The binder covers a patch at the N-terminal end of a bacterial DUF4258 domain-containing protein. Here the target's first strand lies beside a helical surface, offering backbone groups for hydrogen bonding next to a mostly nonpolar set of side chains.

Target sequence: MALVFSGHALKRMIIRNIDPQTVASIIAAGTCIAEYRDDKPFPSRLLSGWDGNRPIHVVAATDIENDLEYIITVYEPETGKWDESFTKRRTL

Starting binder, a nanobody (VHH): EVQLVESGGGLVQPGGSLRLSCAASGRTDSITTMGWYRQAPGKGRELVAGISRSSGSKGYADSVKGRFTISRDNAKNTLYLQMNSLRPEDTAVYYCAFHRLEIIPGQLIVTPYWGQGTLVTVSS

This is the structural model for those sequences.
């Protein structure tokens, strides 16, 4: 499934020095921590992974008909809002 | 189209060594990175090691650092994983993956290619 990077995702990746290959590895081997089956035009999911010691979250939408994964956004999750694995939100 | 064939898996005792190979054929001209992934029964797939085609920079999962070495032979279009000091928790199906990066108007596209996998079993 080929990955298509949006302009928003690319801008964040440049600012944060995140390689497209890091995102590809997270799509391939990251932890799916949320699914948004009702998202339009395609269902999306939140994946968690790592760039070395740096946690990275990826939002991707799946176009199953065309075998494409659209990379919607990429960000470094805030330490205070997530557990040590960056897969579960901390309760306040 | 890129085709990948893994080999070198097998049964080995703890503390033993194996060398995995991933032979690539087809259209390899735009490949930017190559890597090894593994999936143990009942677990998700994890990245084991990766290497950049252009710079040769290597990265490893913490669980394999100091024990595994990724390398490549550009002349043979072959990626290797030398696995030393093997442990039972290294038991998994190992997959190689190559990524092609393409720029077209308005988009960056990354296309993964996967091998079929080779089984590594570490057991006494």
């Amino acid at each position: 499934m080929a990955l298509v990077f949006s302009g928003h995702a690319l801008k964040r990746m440049i600012i944060r020095n995140i390689d497209p290959q890091t995102v590809a590895s997270i799509i391939a081997a990251g932890t799916c921590i949320a699914e948004y089956r009702d998202d339009k035009p395609f269902p999306s999911r939140l994946l968690s992974g790592w760039d070395g010691n740096r946690p990275i979250h990826v939002v991707a939408a799946t176009d199953i008909e065309n075998d494409l994964e659209y990379i919607i956004t990429v960000y470094e999750p805030e330490t205070g809002k997530w557990d040590e694995s960056f897969t579960k939100r901390r309760t306040l | 189209e890129v085709q990948l064939v893994e080999s070198g898996g097998g049964l080995v005792q703890p503390g033993g060594s194996l060398r995995l190979s991933c032979a690539a054929s087809g259209r390899t001209d735009s490949i930017t990175t190559m890597g090894w992934y593994r999936q143990a029964p009942g677990k998700g797939r994890e990245l084991v090691a990766g290497i950049s085609r252009s710079s040769g920079s290597k990265g490893y999962a913490d669980s394999v650092k100091g024990r595994f070495t990724i390398s490549r032979d550009n002349a043979k279009n072959t990626l290797y994983l030398q696995m030393n000091s093997l442990r039972p928790e290294d038991t998994a199906v190992y997959y190689c993956a190559f990524h092609r990066l393409e720029i077209i108007p308005g988009q960056l596209i990354v296309t993964p290619y996967w091998g079929q996998g080779t089984l590594v079993t570490v057991s006494s």

Numbering runs sequentially along each chain and follows no antibody scheme. The structures and outcomes are all computed predictions, with nothing measured at the bench.

At the start, the binder's CDR3 pairs with that strand through backbone hydrogen bonds from L108 to target F5 and from V110 to target L3. In CDR1, T33 rests on target Q21, while framework residues Y37 and W114 cover the helix around target A28. Each step changes the parent sequence, meaning the best design up to that point.

## Step 1: V110→W

With V110→W in CDR3, the modelled interface deteriorates sharply. The valine lies against target F5 while its backbone bonds to target L3, but the tryptophan variant cannot be placed reliably. An indole is probably too bulky where the two backbones run so close. Valine stays.

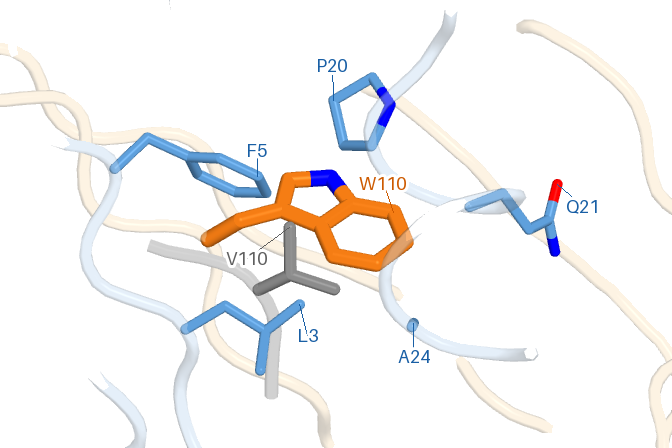
V110→W near target L3, F5, P20 and A24, with the old side chain gray, the new one orange and target residues blue. Each close-up shows one of several predicted models, with close polar atoms joined by dashes; the text counts only contacts that most of the models share.

## Step 2: L108→N

L108→N makes the modelled interface deteriorate severely and is dropped. This CDR3 leucine nestles among target F5, L10 and P20, and with asparagine no dependable binding arrangement emerges. The two side chains are similar in size, so the likely cost is putting a polar amide in nonpolar surroundings.

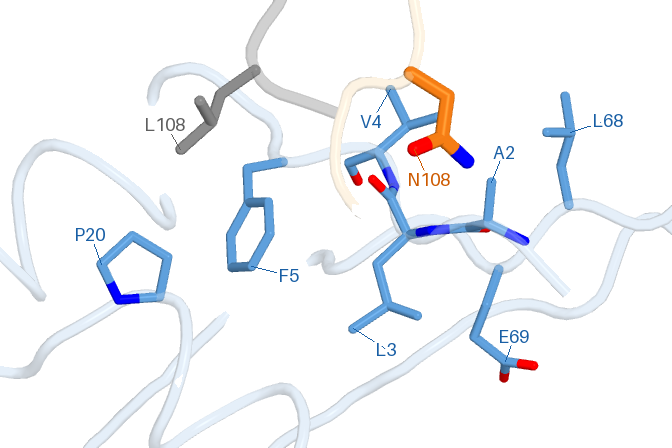
L108→N laid onto the parent sequence's pose, with target L3, V4, F5 and P20.

## Step 3: L108→V and V110→K

When L108→V is combined with V110→K, the modelled interface deteriorates greatly. Both original side chains touch target F5, and the variant's position is uncertain. Valine may fall short of the nonpolar patch and lysine may bury a charge, but their effects cannot be separated. Neither is kept.

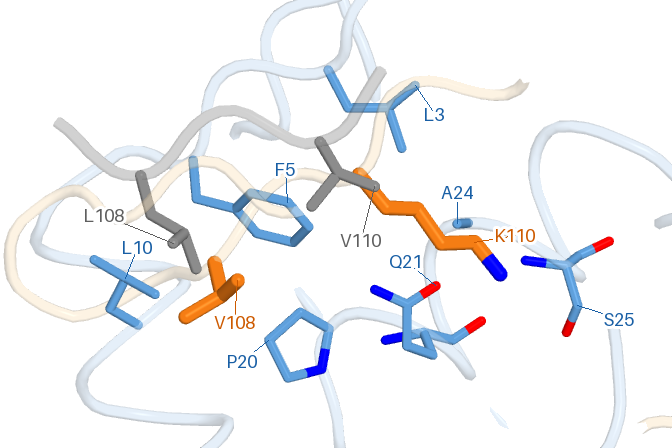
L108→V and V110→K laid onto the parent sequence's pose, near target F5, L10, P20 and A24.

## Step 4: Q107→I

Q107→I leaves the modelled interface essentially unchanged. The CDR3 glutamine leans on target V4, whereas isoleucine only grazes V4 and F5. A more hydrophobic side chain seems to find little to cover here, and the parent sequence retains glutamine.

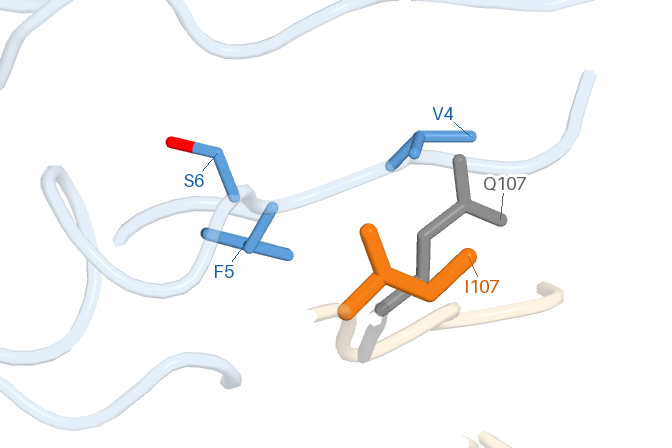
Q107→I beside target V4, F5 and S6.

## Step 5: H99→Y and L108→P

The modelled interface deteriorates sharply with H99→Y and L108→P, both in CDR3, and the pair is discarded. H99 only brushes target A24, while L108 supplies both packing and a backbone bond to target F5. The variant has no reliable placement. Proline, which lacks an amide hydrogen for strand pairing, is the natural suspect, though this step does not isolate it.

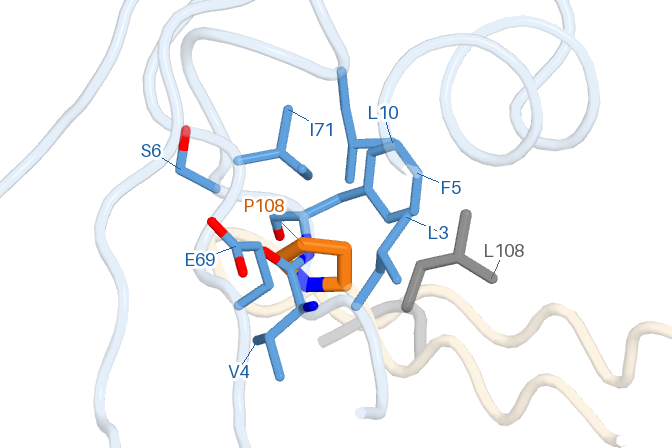
L108→P laid onto the parent sequence's pose, with target V4, F5, S6 and L10.

## Step 6: T33→V and L101→Y

After T33→V in CDR1 and L101→Y in CDR3, the modelled interface deteriorates. In the parent sequence, T33 meets target Q21 and L101 meets target P20; the variant is too uncertain for its contacts to be read. Either the lost threonine hydroxyl or the added aromatic bulk could be responsible. Both changes are set aside.

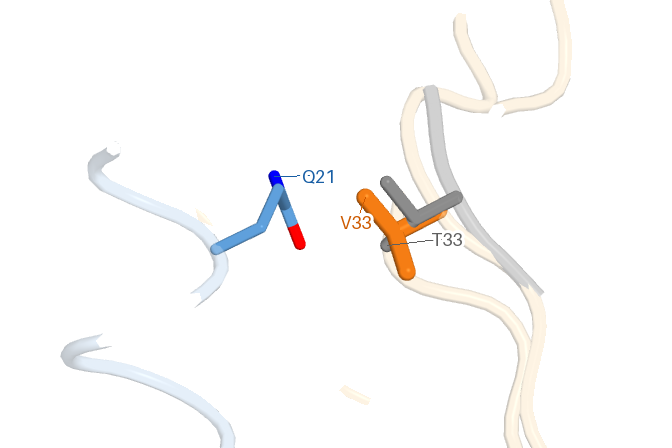
T33→V laid onto the parent sequence's pose, next to target Q21.

## Step 7: T33→H and V110→T

Pairing T33→H with V110→T causes a large deterioration of the modelled interface, so the parent sequence stands. The original residues contact target Q21 and F5 respectively, and the variant finds no settled position. Threonine keeps valine's shape but would bring a hydroxyl to a nonpolar contact, while histidine might crowd Q21. Either could contribute.

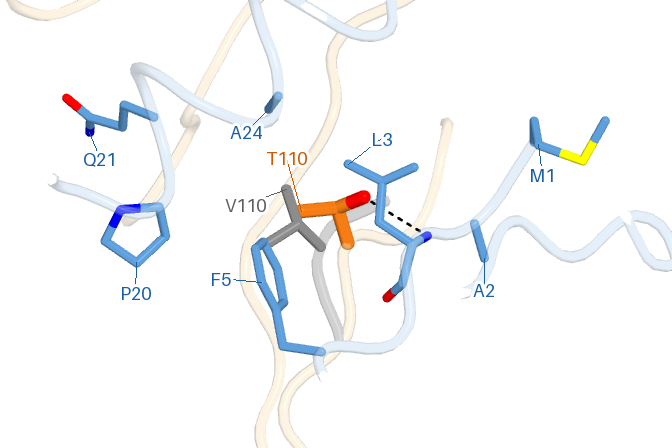
V110→T with target L3, F5, P20 and A24.

## Step 8: L108→F

With L108→F alone, the modelled interface deteriorates severely, and leucine is retained. Its fit among target F5, L10 and P20 gives way to a complex that cannot be modelled with confidence. Hydrophobicity is apparently not enough: a larger, flat ring probably cannot occupy the space that suits leucine's forked tip.

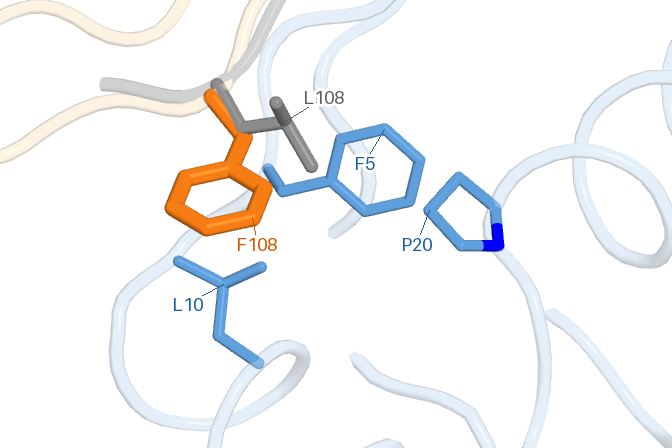
L108→F among target F5, L10 and P20.

## Step 9: I109→R

I109→R in CDR3 makes the modelled interface deteriorate and is not adopted. Isoleucine only skims target A2, L3 and V4, and the arginine variant has no trustworthy placement, so contacts explain little. Perhaps a β-branched residue helps hold this stretch in the extended shape needed for pairing.

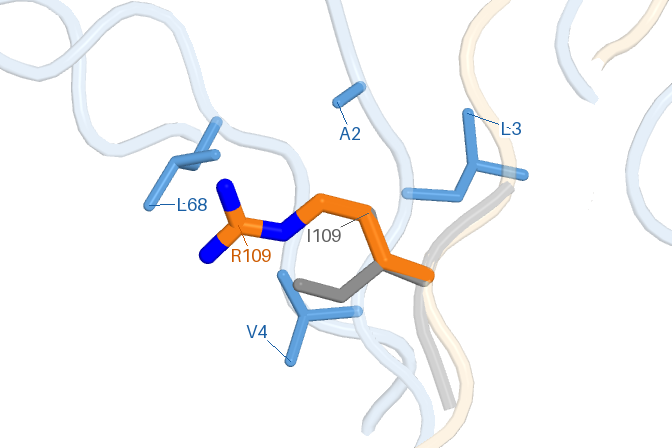
I109→R near target A2, L3, V4 and L68.

## Step 10: S52→K and V110→L

With S52→K in CDR2 and V110→L in CDR3, the modelled interface improves. Leucine preserves the backbone bond to target L3 and the contact with F5, and also reaches target P20. Serine had no consistent partner, while lysine just touches target D19. Longer nonpolar reach and charge attraction are both plausible benefits, and neither is tested alone. Both changes enter the parent sequence.

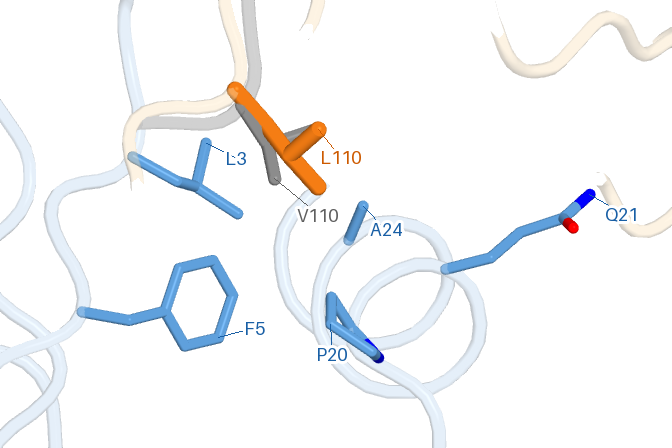
V110→L with target L3, F5, P20 and A24.

## Step 11: S54→M and L110→P

The modelled interface deteriorates greatly on making S54→M and L110→P, and both are dropped. S54 in CDR2 has no regular target contact, whereas L110 bonds to target L3 and lies against F5 and P20. The variant's placement is unresolved. Proline cannot donate a backbone hydrogen bond and probably disrupts the pairing, although methionine may share the blame.

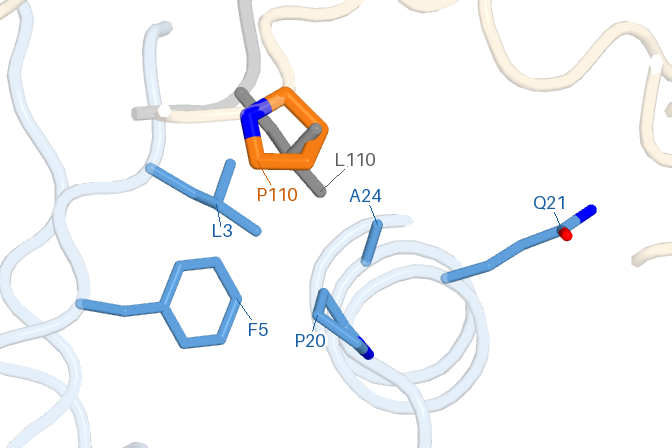
L110→P laid onto the parent sequence's pose, near target L3, F5 and P20.

## Step 12: Q107→L and P112→F

Q107→L and P112→F, both in CDR3, leave the modelled interface about level. Phenylalanine keeps proline's contact with target M1, adds a backbone bond to it, and reaches target A24 and A28. Leucine trades glutamine's packing against target V4 for glancing contacts with V4, F5, S6 and L10.

Nearby, binder H99 shifts from target A24 to Q21, and binder L110 from target F5 to A24. Gains and losses may cancel, and the parent sequence stays as it is.

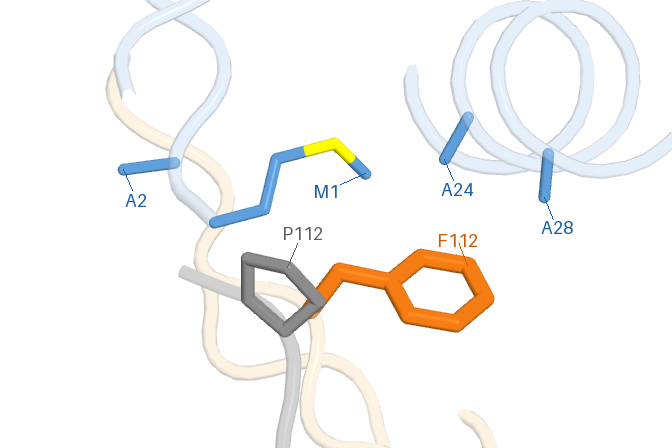
P112→F beside target M1, A2, A24 and A28.

## Step 13: H99→F

H99→F improves the modelled interface and is carried forward. In the parent sequence histidine rests on target A24; phenylalanine spans both Q21 and A24, about a helical turn apart. Binder Y37 gains a hydrogen bond to target S25, while binder L110 loses its contact with target F5. The somewhat larger, nonpolar ring probably covers this helix face better.

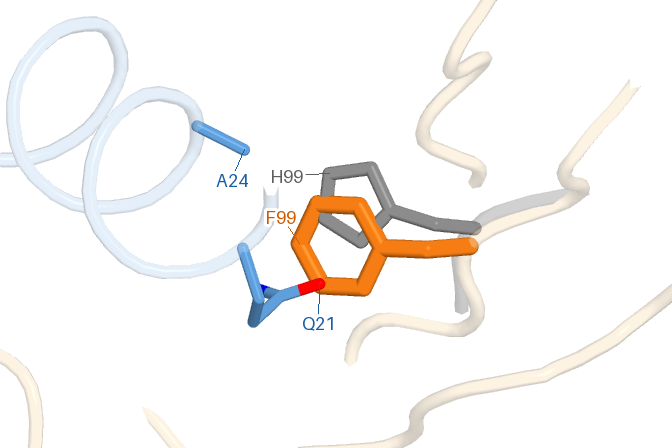
H99→F against target Q21 and A24.

## Step 14: L108→P

Made on its own, L108→P causes the modelled interface to deteriorate sharply. Leucine bonds to the backbone of target F5 and fits against F5, L10 and P20, while the proline variant yields no credible complex. Proline is thus enough to do the damage here, presumably by removing both the amide hydrogen and the side chain's reach. Leucine stays.

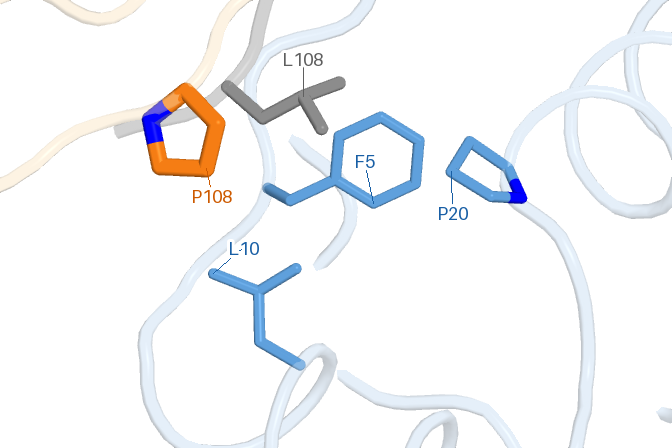
L108→P with target F5, L10 and P20.

## Step 15: T33→Q and L110→V

The modelled interface deteriorates with T33→Q and the reversion L110→V, so neither is kept. Glutamine touches target Q21 as threonine does. Valine holds the backbone bond to target L3 but contacts F5 instead of P20. A new hydrogen bond from binder T32 to target Q21 and packing of binder L101 against P20 do not compensate. This fits a preference for leucine at 110, though glutamine could also be costly.

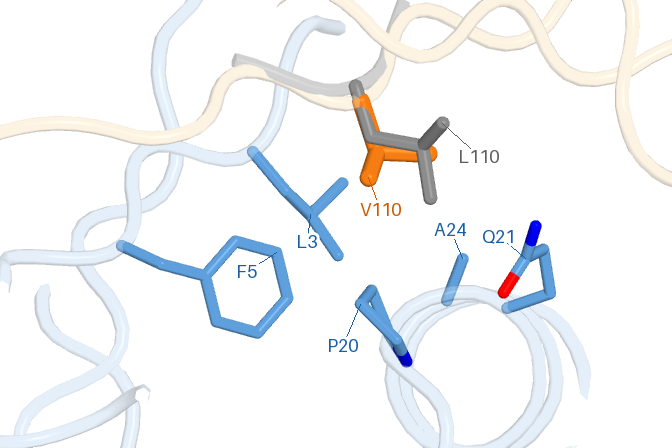
L110→V near target L3, F5, P20 and A24.

## Step 16: L101→I and P112→M

When L101→I and P112→M are made together in CDR3, the modelled interface improves. L101 has no persistent contact in this parent sequence, whereas isoleucine settles against target Q21. Proline touches target M1; methionine adds a backbone bond to it and extends the packing to target L3 and A24. Binder I109 gains contact with target V4, and binder T111 loses target A2.

Replacing proline frees an amide, plausibly lengthening the strand pairing. Yet the same bond appears in step 12 without a net gain, so it may not suffice, and neither change can take sole credit. Both join the parent sequence.

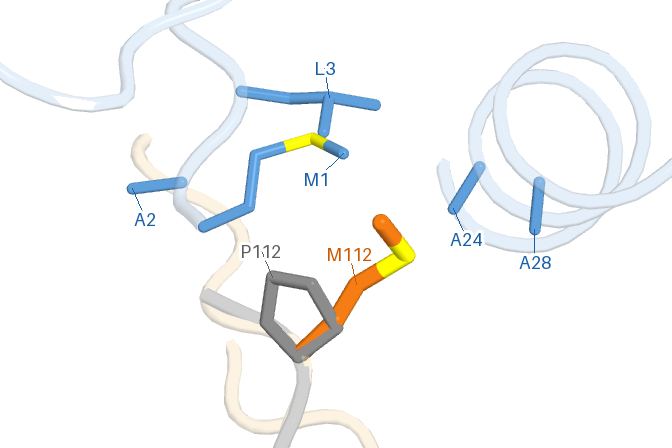
P112→M with target M1, L3, A24 and A28.

## Step 17: F99→W and I101→T

F99→W with I101→T makes the modelled interface deteriorate severely, and the pair is rejected. Tryptophan still covers target Q21 and A24, but threonine gives up isoleucine's hold on Q21. Binder L110 and M112 both lose target A24, and binder I109 loses target V4, although binder Y37 and L110 pick up target A28 and F5 respectively. The bigger ring may displace its neighbours, or the smaller, polar threonine may leave the loop less supported.

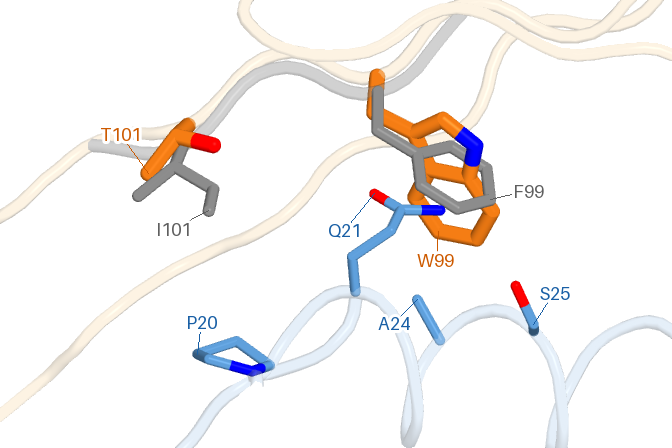
F99→W and I101→T beside target P20, Q21, A24 and S25.

## Step 18: L110→W and M112→Y

With L110→W and M112→Y, the modelled interface deteriorates greatly. Leucine and methionine bond to the target strand and converge on target A24, whereas the aromatic variant cannot be positioned with any certainty. Crowding is a likely cause, consistent with tryptophan in step 1, but tyrosine's own effect is unknown. The parent sequence is retained.

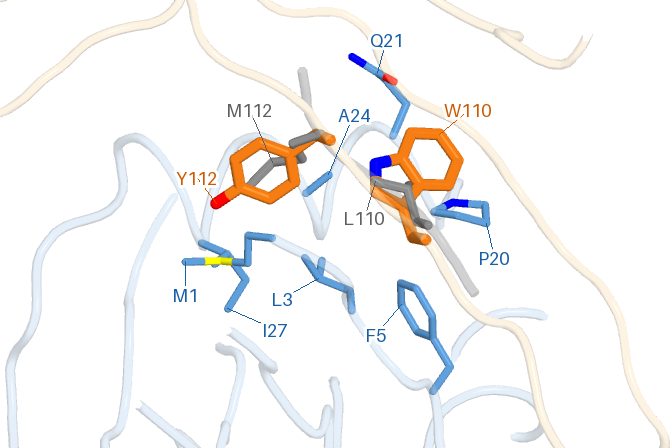
L110→W and M112→Y laid onto the parent sequence's pose, near target M1, L3, F5, P20 and A24.

## Step 19: F99→I and I101→H

A large deterioration of the modelled interface follows F99→I and I101→H, and neither is kept. Where phenylalanine covers target Q21 and A24, isoleucine only grazes A24, and histidine at 101 scarcely reaches Q21. As in step 17, binder I109 loses target V4, binder L110 moves from target A24 to F5, and binder Y37 gains target A28. The shared pattern suggests that positions 99 and 101 help determine how the rest of CDR3 sits.

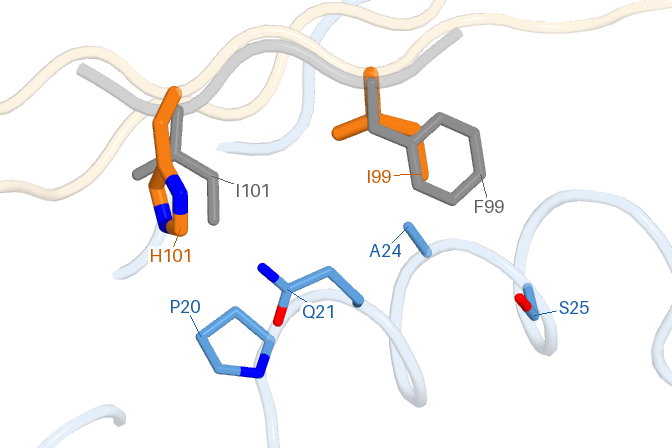
F99→I and I101→H with target P20, Q21, A24 and S25.

## The resulting design

The best design comes from step 16 and carries S52→K, H99→F, L101→I, V110→L and P112→M. Its modelled interface is greatly improved over the start and is predicted with confidence.

Final sequence: EVQLVESGGGLVQPGGSLRLSCAASGRTDSITTMGWYRQAPGKGRELVAGIKRSSGSKGYADSVKGRFTISRDNAKNTLYLQMNSLRPEDTAVYYCAFFRIEIIPGQLILTMYWGQGTLVTVSS

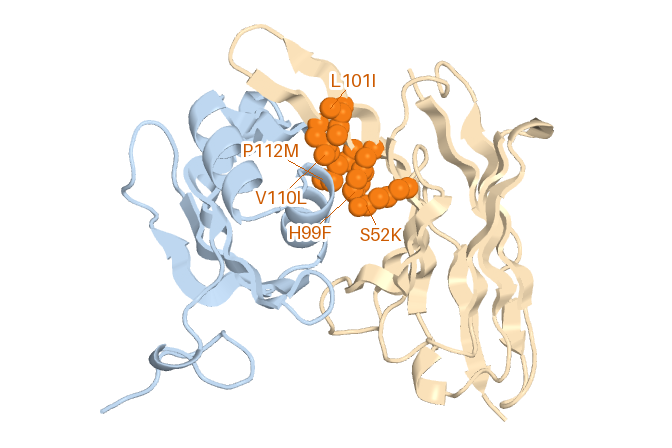
The whole final complex, with the target pale blue, the binder pale orange and side chains that differ from the start as orange spheres.

## What this target wants

The predictions favor a CDR3 that pairs with the target's first strand, with backbone bonds from binder G106, L108, L110 and M112 to target G7, F5, L3 and M1 respectively. Medium-sized nonpolar side chains do most of the packing along it. Position 108 prefers leucine, against target F5, L10 and P20, over every alternative tried. Leucine at 110 reaches target P20 and A24, and methionine at 112 covers target M1, L3 and A24, though each arrives with a second change. Position 107 appears tolerant of aliphatic replacements, while 109 does better with isoleucine than arginine.

Over the helix, the clearest preference is for phenylalanine at binder 99, spanning target Q21 and A24, with binder I101 and T33 also against Q21. The framework contributes too: Y37 hydrogen-bonds to target S25 and touches A29, R45 bonds to the backbone of target A28, and W114 rests on that alanine. Binder K52 forms a salt bridge with target D19, though its separate value is untested.

The predictions argue against proline at 108 and probably 110, asparagine or phenylalanine at 108, and tryptophan at 110. Polar residues at 110 and 101, and replacements for T33, also fare poorly, but are tested only in pairs. Overall, they favor keeping the backbone free to pair and matching each nonpolar side chain to the space available.